The target is Tir, a molecular chaperone from unclassified Verrucomicrobiota; the stretch used here may be one domain of it: MITDAVQQFCQQYGLSGVSMEEGASLNLIIDSIGTLQLDHKAPHFLIGLSKKVENPYLLNARKILARAHFKEPRIKPLHAQLHDDILGFYFIFEEQEIDPSVLSNALDSLTELMSQVFESL
The starting binder is a nanobody, numbered straight along its chain: QVQLQESGGGSVQAGGSLKLSCAASGRTSGISVMGWFRQAPGQDREFVATITYGGMKIYADSVKGRFTISRDNAKNTGYLQMNSLKPEDTAVYYCAAFVKGSDPNALYDVYWGQGTQVTVSS

Here is the predicted structure of the unmutated complex.
């Protein structure tokens, strides 16, 4: 169940009672790293990381997309978005793919990508 | 096996600040995560912030930019600095300590403090 996987993932950080039934979303602010977003819209599950960019006009879209593609060797599509001054990177999974290790690996990949983008600014 | 004592609660005007403290005693060497949760009347207990032994800090969206969690591992004490307080922050605040249990598949054993009242008046 998606809710069980998210609860196990969140519990390593001391969060309990998280419900991720269809239609639910969860935003967690991870200091220095960004905002983690989990969103359940059957048959898909989104996990993303977003962070405010002080000057979004300095972002290089081609460079960002090249890094996003490189960061997922198993060729799970990584989406990049810029809305106003918020840069976000997201994976969209099928519901049946989700377990605690998939969520942890996704967060690690998103965190590394975001860090590399901000280091290049 | 872990006992938690909160302090620092009280009443403040909107826009004010408070700093909560949580002193842990007992078998404190196993505390992996310390956290703060809150419960307003008629609502479920809600996550506020957690901090791992290594210093990773996680916040609820509702307190972004206003609250800062910290811990002093040598003193086994956690802190929550609350700035720019709003009336909707009014709640009983509970400290929690998360200690790895003996079952390798089990989640943490969780220990709770008794809670400290925070009241923010407009």
């Amino acid at each position: 169940m998606i809710t069980d996987a998210v609860q196990q993932f969140c519990q390593q950080y001391g969060l309990s009672g998280v419900s991720m039934e269809e239609g639910a979303s969860l935003n967690l602010i991870i200091d220095s790293i960004g905002t983690l977003q989990l969103d359940h819209k059957a048959p898909h599950f989104l996990i993303g990381l977003s962070k405010k960019v002080e000057n979004p006009y300095l972002l290089n879209a081609r460079k960002i997309l090249a890094r996003a593609h490189f960061k997922e060797p198993r060729i799970k599509p990584l989406h990049a978005q810029l809305h106003d001054d918020i840069l976000g990177f997201y994976f969209i999974f099928e519901e049946q793919e989700i377990d605690p290790s998939v969520l942890s690996n996704a967060l690690d990949s998103l965190t590394e990508l975001m860090s590399q983008v901000f280091e290049s600014l | 096996q872990v006992q938690l004592q909160e302090s620092g609660g009280g009443s403040v005007q909107a826009g004010g600040s408070l700093k909560l403290s949580c002193a842990a005693s007992g078998r404190t060497s196993g505390i992996s995560v310390m956290g703060w949760f809150r419960q307003a009347p008629g609502q479920d207990r809600e996550f506020v912030a957690t901090i791992t032994y290594g210093g990773m800090k996680i916040y609820a969206d509702s307190v972004k930019g206003r609250f800062t969690i910290s811990r002093d591992n040598a003193k086994n004490t956690g802190y929550l600095q609350m700035n720019s307080l709003k009336p909707e922050d009014t709640a009983v605040y509970y400290c929690a300590a998360f200690v790895k249990g003996s079952d390798p598949n089990a989640l943490y054993d969780v220990y709770w403090g008794q809670g400290t009242q925070v009241t923010v008046s407009s």
Every structure and every binding outcome below was computed, not measured.

Is the mutant carrying valine 33 to tyrosine, tyrosine 59 to lysine and tyrosine 108 to serine worse at binding Tir than the current lead, here the starting design? Yes, it is predicted to be worse, so the lead stays. In the lead, Val33 (CDR1) sits against the target's Tyr13, Tyr59 (CDR2) pairs backbone to backbone with the target's Ile29 and rests on its Asp31, and Tyr108 (CDR3) covers its Gln12. The mutant gives no reliable placement for any of them. Serine 108 is probably too small to replace the tyrosine ring, but the three swaps can't be separated.

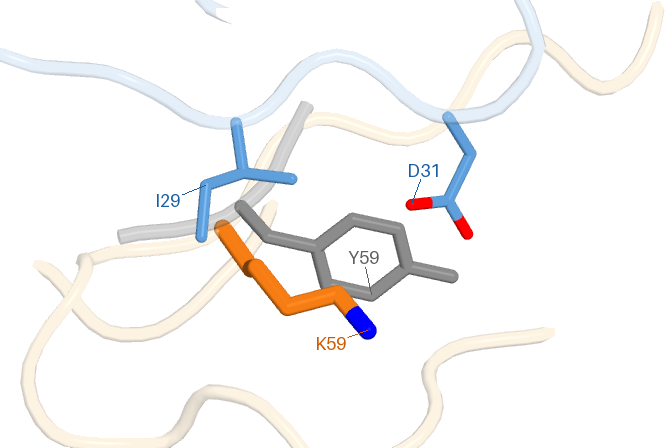
Tyrosine 59 to lysine, old side chain gray and new one orange, beside the target's Ile29 and Asp31 in blue. Dashes in these pictures mark polar contacts in a single prediction; a bond that most other predictions lack is treated as absent in the text.

If the binder carried threonine 50 to leucine, tyrosine 59 to phenylalanine and tyrosine 108 to aspartate, would its binding get stronger? No, it is predicted to weaken badly, and the lead is kept. The side chain of Thr50 (CDR2) hydrogen-bonds to the backbone of the target's Tyr13 and touches its Gly14. Leucine can't make that bond, which may be part of the problem. Positions 59 and 108 changed too, though, and the modelled interface is no longer dependable.

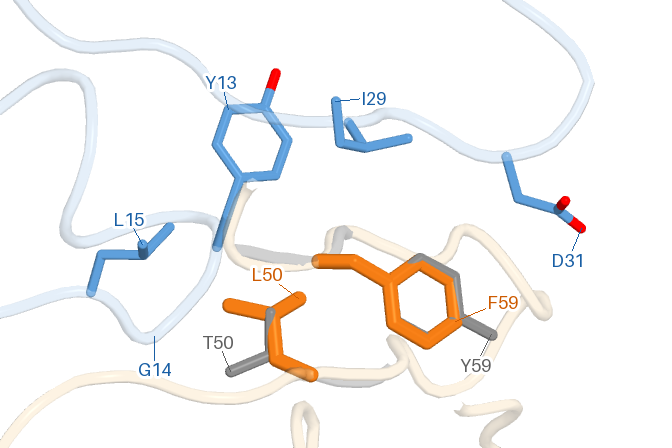
Threonine 50 to leucine and tyrosine 59 to phenylalanine, laid onto the earlier pose near the target's Tyr13, Gly14, Leu15, Ile29 and Asp31.

Does the mutant with isoleucine 58 to leucine, tyrosine 108 to proline and valine 110 to isoleucine retain, exceed or fall short of the current lead's binding? It falls far short in the predictions and is dropped. Ile58 (CDR2) nestles against the target's Tyr13 and Leu28, while Val110 (CDR3) has no steady contact to lose. Proline 108 gives up the tyrosine's aromatic ring over the target's Gln12, a likely cost, but the trio doesn't show how much each swap matters.

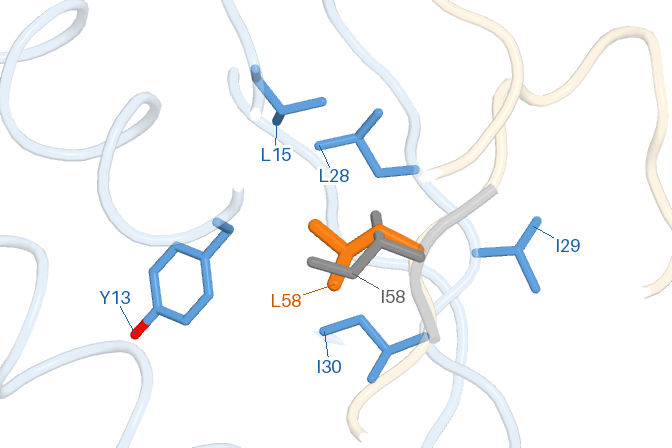
Isoleucine 58 to leucine, with the target's Tyr13, Leu15, Leu28, Ile29 and Ile30.

Good or bad for binding: lysine 57 to threonine? Bad, by a large predicted margin, and this time a single swap is responsible. The lead doesn't change. Lys57 (CDR2) pairs backbone to backbone with the target's Asp31 and also lies against it. Threonine is shorter and uncharged, so the likely loss is a positive side chain beside an acidic residue. No trustworthy pose remains to confirm it.

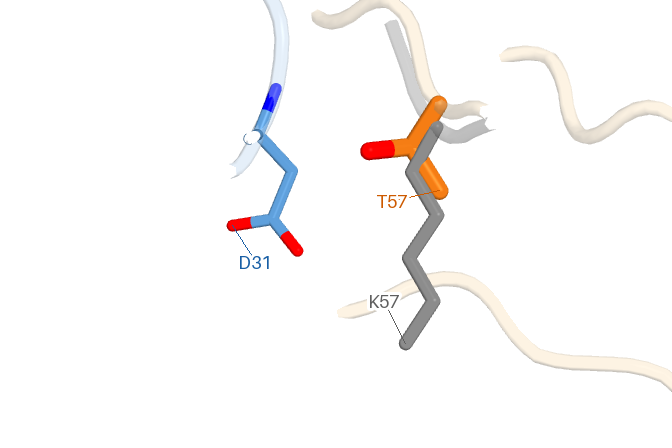
Lysine 57 to threonine, laid onto the earlier pose beside the target's Asp31.

Does the combination of glycine 30 to serine, isoleucine 58 to leucine and serine 102 to threonine hurt the binder's binding? Yes, severely, according to the predictions, so it goes no further. Gly30 (CDR1) and Ser102 (CDR3) have no steady contact with the target, whereas Ile58 meets its Tyr13 and Leu28. That makes position 58 the natural suspect, but leucine is as greasy as isoleucine and the same size, so the contacts don't really explain so large a drop.

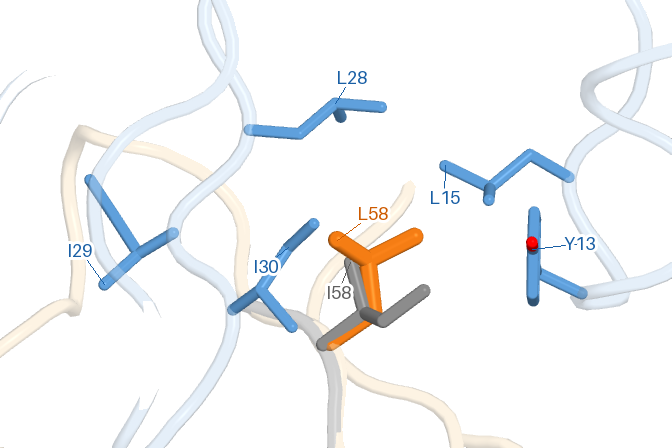
Isoleucine 58 to leucine, laid onto the earlier pose with the target's Tyr13, Leu15, Leu28, Ile29 and Ile30.

Is binding to Tir lower or higher after tyrosine 59 to histidine? Higher, the model expects, and this mutant becomes the current lead. The backbone pairing with the target's Ile29 survives, though the packing on its Asp31 goes. Elsewhere, the binder's Phe37 now touches the target's Ser16, Phe47 its Val18 and Thr50 its Leu15. Histidine is smaller than tyrosine, which may let the binder settle closer, but that is only a guess.

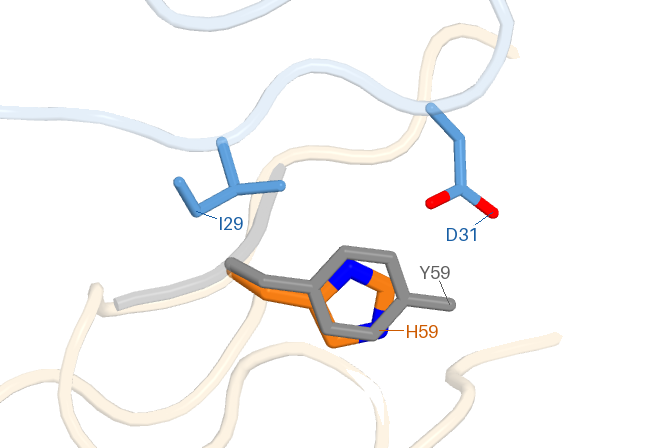
Tyrosine 59 to histidine, near the target's Ile29 and Asp31.

Is the mutant with isoleucine 58 to proline, phenylalanine 98 to threonine and tyrosine 108 to histidine worse than the current lead? Yes, far worse in the predictions, and it is set aside. In the lead, Ile58 reaches the target's Tyr13, Leu15 and Leu28, Phe98 (CDR3) covers its Gly14, and the side chain of Tyr108 hydrogen-bonds to the backbone of its Gln12. Threonine 98 swaps an aromatic ring for a small polar group, a plausible loss, but all three contact points changed together.

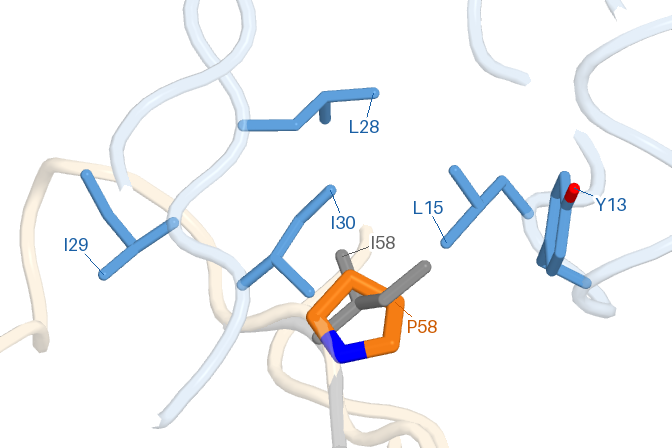
Isoleucine 58 to proline, laid onto the earlier pose with the target's Tyr13, Leu15, Leu28, Ile29 and Ile30.

If the binder carried threonine 50 to asparagine, phenylalanine 98 to serine and tyrosine 108 to serine, would its binding get stronger? No, a steep loss is predicted, and the lead holds. Thr50 bonds to the backbone of the target's Tyr13, Phe98 covers its Gly14 and Tyr108 grips its Gln12. Two aromatic rings become small serines, which probably strips away contact surface. Whether asparagine 50 does harm of its own is left open.

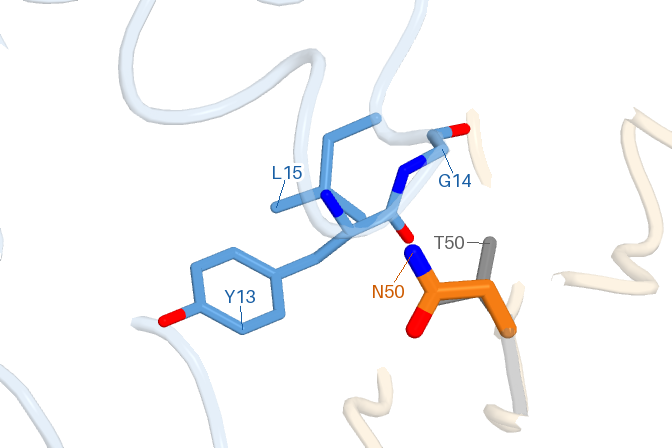
Threonine 50 to asparagine, laid onto the earlier pose near the target's Tyr13, Gly14 and Leu15.

Does phenylalanine 98 to tyrosine retain, exceed or fall short of the current lead's binding? It falls far short, as modelled, so Phe98 stays. The swap only adds a hydroxyl to a ring lying on the target's Gly14. Perhaps that polar group finds no partner in this setting, but the model offers no firm pose to check.

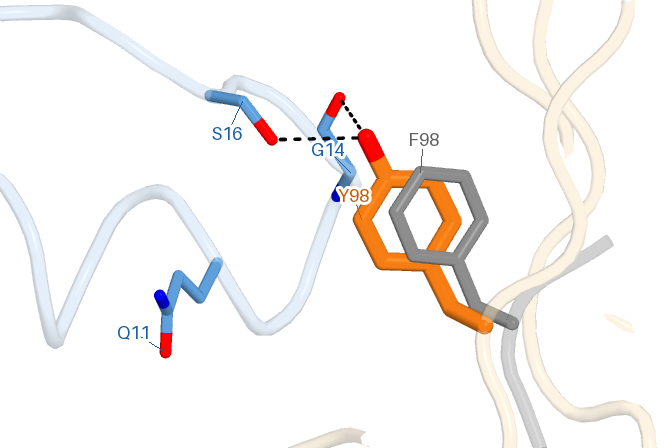
Phenylalanine 98 to tyrosine, with the target's Gln11, Gly14 and Ser16.

Good or bad for binding: tyrosine 108 to proline? Bad, and heavily so in the predictions; the swap is discarded. Here it stands alone, so the loss belongs to position 108. Tyr108 both packs on the target's Gln12 and hydrogen-bonds to its backbone. Proline has neither the ring nor the hydroxyl, which likely accounts for the damage.

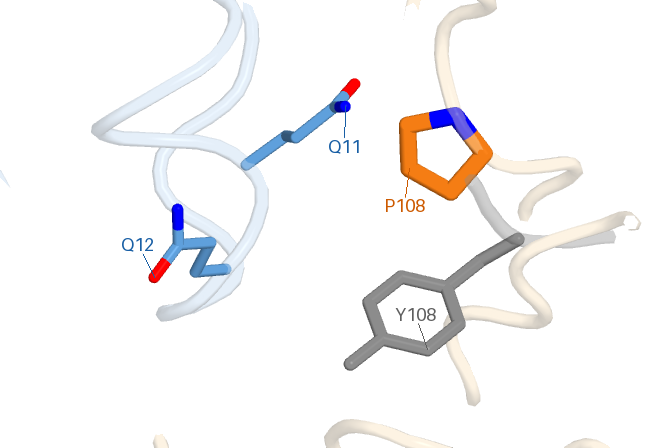
Tyrosine 108 to proline, beside the target's Gln11 and Gln12.

Does combining threonine 50 to serine, isoleucine 58 to phenylalanine and phenylalanine 98 to tyrosine hurt binding? No, it is predicted to help, and the trio becomes the current lead. Serine 50 keeps the side-chain bond to the backbone of the target's Tyr13. Phenylalanine 58 stays on that Tyr13 and moves from the target's Leu15 and Leu28 to its Ile30. Tyrosine 98 now hydrogen-bonds to the target's Ser16 and the backbone of its Gly14, and touches Gln11 as well. Having partners for its hydroxyl may be why tyrosine works here and not alone, though the trio doesn't show which companion matters. The side-chain bond from Tyr108 to the target's Gln12 is lost along the way.

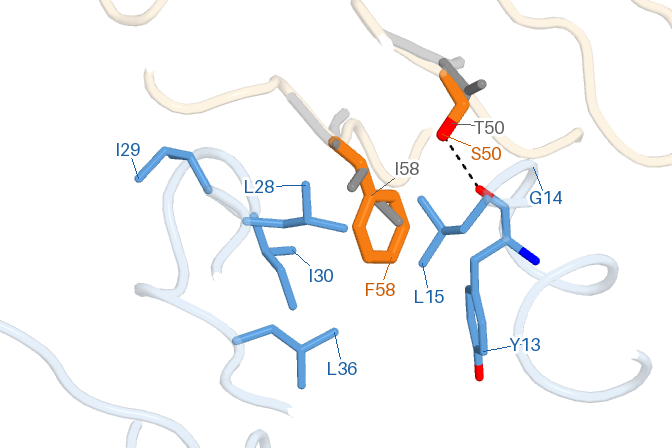
Isoleucine 58 to phenylalanine and threonine 50 to serine, with the target's Tyr13, Gly14, Leu15, Leu28, Ile29, Ile30 and Leu36.

Is binding lower or higher after alanine 106 to glycine? Neither; the prediction is essentially unchanged, and the swap isn't carried forward. Ala106 (CDR3) only grazes the target's Gln8, and glycine does the same. Removing one small methyl group there probably costs little.

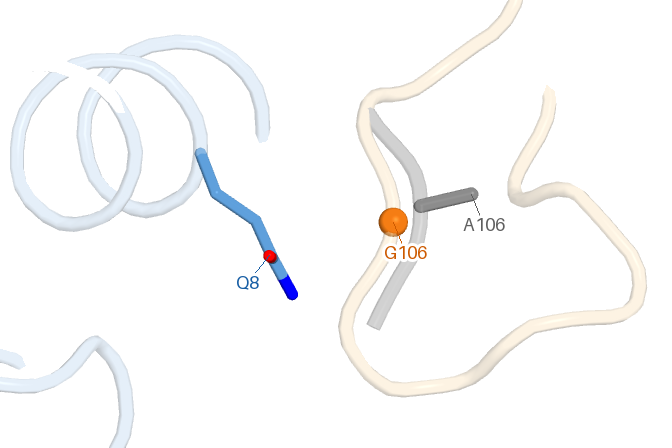
Alanine 106 to glycine, near the target's Gln8.

Is the mutant with serine 50 to alanine, alanine 106 to serine and leucine 107 to isoleucine worse than the current lead? Yes, it is predicted to be far worse, and the lead stands. Alanine 50 has no hydroxyl, so it can't keep the side-chain bond to the backbone of the target's Tyr13, a likely cost. Leu107 (CDR3), which lies along the target's Gln7, Gln8 and Gln11, changed as well, so the blame can't be assigned.

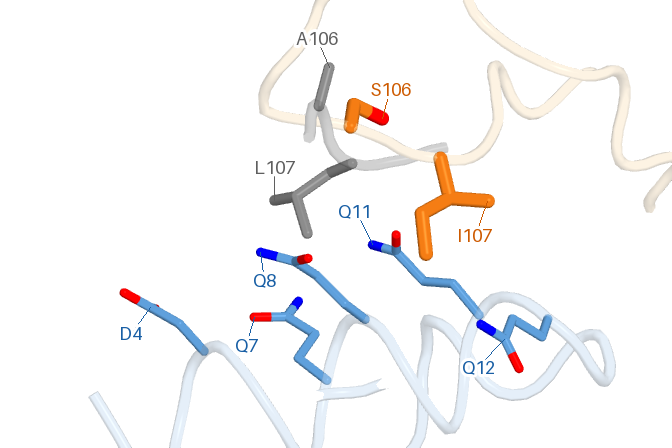
Leucine 107 to isoleucine and alanine 106 to serine, with the target's Asp4, Gln7, Gln8, Gln11 and Gln12.

If the binder carried tyrosine 108 to glutamate, would its binding get stronger? No, it is expected to weaken greatly, and the swap is rejected. The backbone of residue 108 still hydrogen-bonds to the target's Gln11, but the side chain no longer packs on Gln11 and Gln12. The binder's Lys100 also loses its bond to the target's Gln8. Glutamate's charged chain seems a poor stand-in for an aromatic ring.

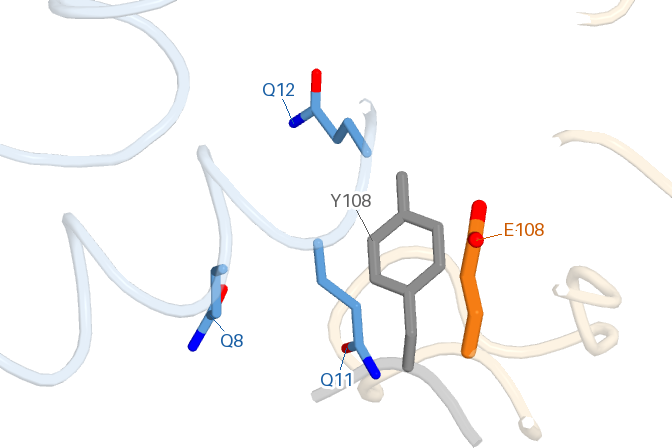
Tyrosine 108 to glutamate, near the target's Gln8, Gln11 and Gln12.

Does glycine 101 to glutamine retain, exceed or fall short of the current lead's binding? It retains it, by prediction, and the lead is left as it was. Residue 101 (CDR3) has no steady contact with the target before or after. Nearby, the Lys100 bond to the target's Gln8 gives way to one from the backbone of Ala106, which may roughly balance out.

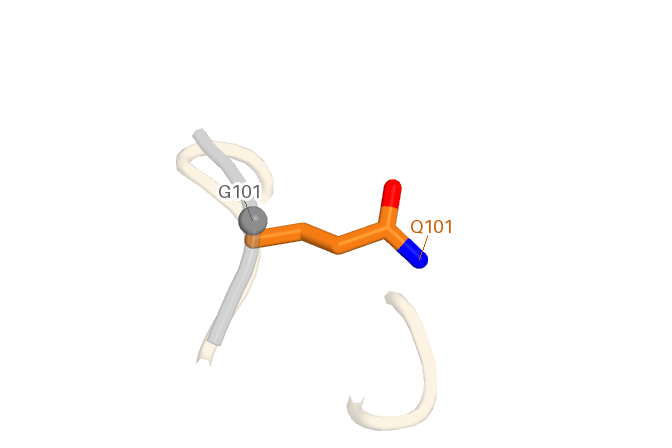
Glycine 101 to glutamine, with no target residue close enough to be drawn.

Good or bad for binding: histidine 59 to lysine, glycine 101 to glutamine and serine 102 to aspartate together? Good, the model predicts, and the trio is carried forward. Histidine 59 had a hydrogen bond to the target's Asp31; lysine forms a salt bridge with it, packs on the target's Ile29 and keeps the backbone pairing there. Opposite charges offer a sensible reason for the gain. Residues 101 and 102 touch nothing steadily, but the trio doesn't isolate lysine's share.

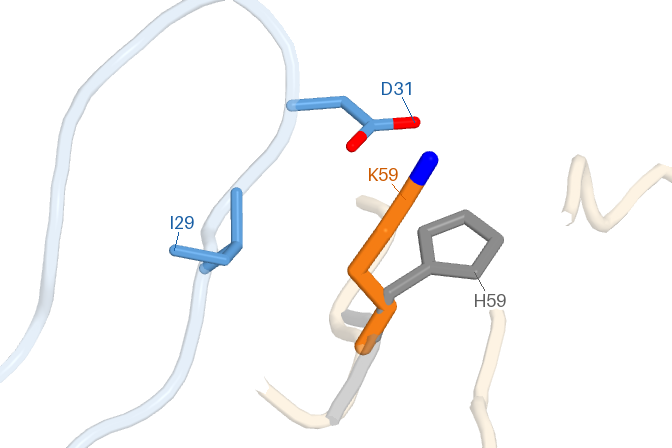
Histidine 59 to lysine, beside the target's Ile29 and Asp31.

That last mutant is the best design overall, predicted to bind far more strongly than the starting one: QVQLQESGGGSVQAGGSLKLSCAASGRTSGISVMGWFRQAPGQDREFVASITYGGMKFKADSVKGRFTISRDNAKNTGYLQMNSLKPEDTAVYYCAAYVKQDDPNALYDVYWGQGTQVTVSS

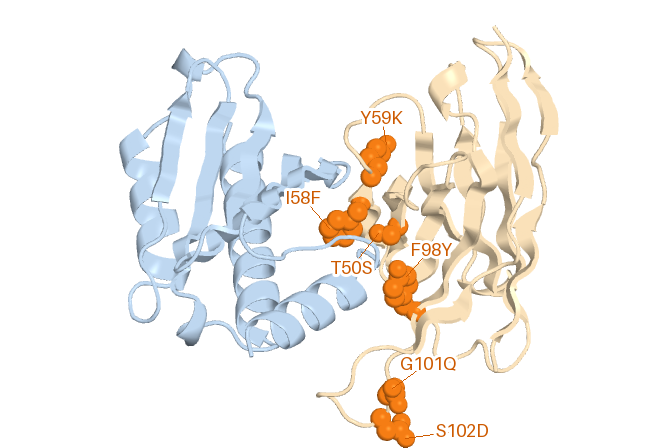
The whole final complex, target pale blue and binder pale orange, with the side chains that differ from the start as orange spheres.

What does Tir want from a binder? The predictions favor a CDR2 that meets the target's Tyr13 and the strand residues Ile29 to Asp31. Position 50 seems to need a small side chain with a hydroxyl: threonine and serine both serve, while leucine, asparagine and alanine appear only in losing combinations. Position 58 suits a broad, greasy residue, with phenylalanine in the best design; leucine and proline are doubtful, though never tested alone. Keep lysine at 57, facing the target's acidic Asp31. Lysine at 59 looks attractive for the same reason, with the caution that it also featured in an early losing trio.

In CDR3, the clearest lesson is to keep tyrosine at 108, against the target's Gln11 and Gln12: proline and glutamate each fail there alone. Position 98 wants an aromatic ring, but tyrosine pays off only in the right surroundings, where its hydroxyl finds the target's Gly14 and Ser16. Leucine 107 is worth keeping on the target's glutamines, though its one replacement came in company. Positions 101 and 106 look forgiving, at least to the single swaps tried, so they are poor places to look for large gains.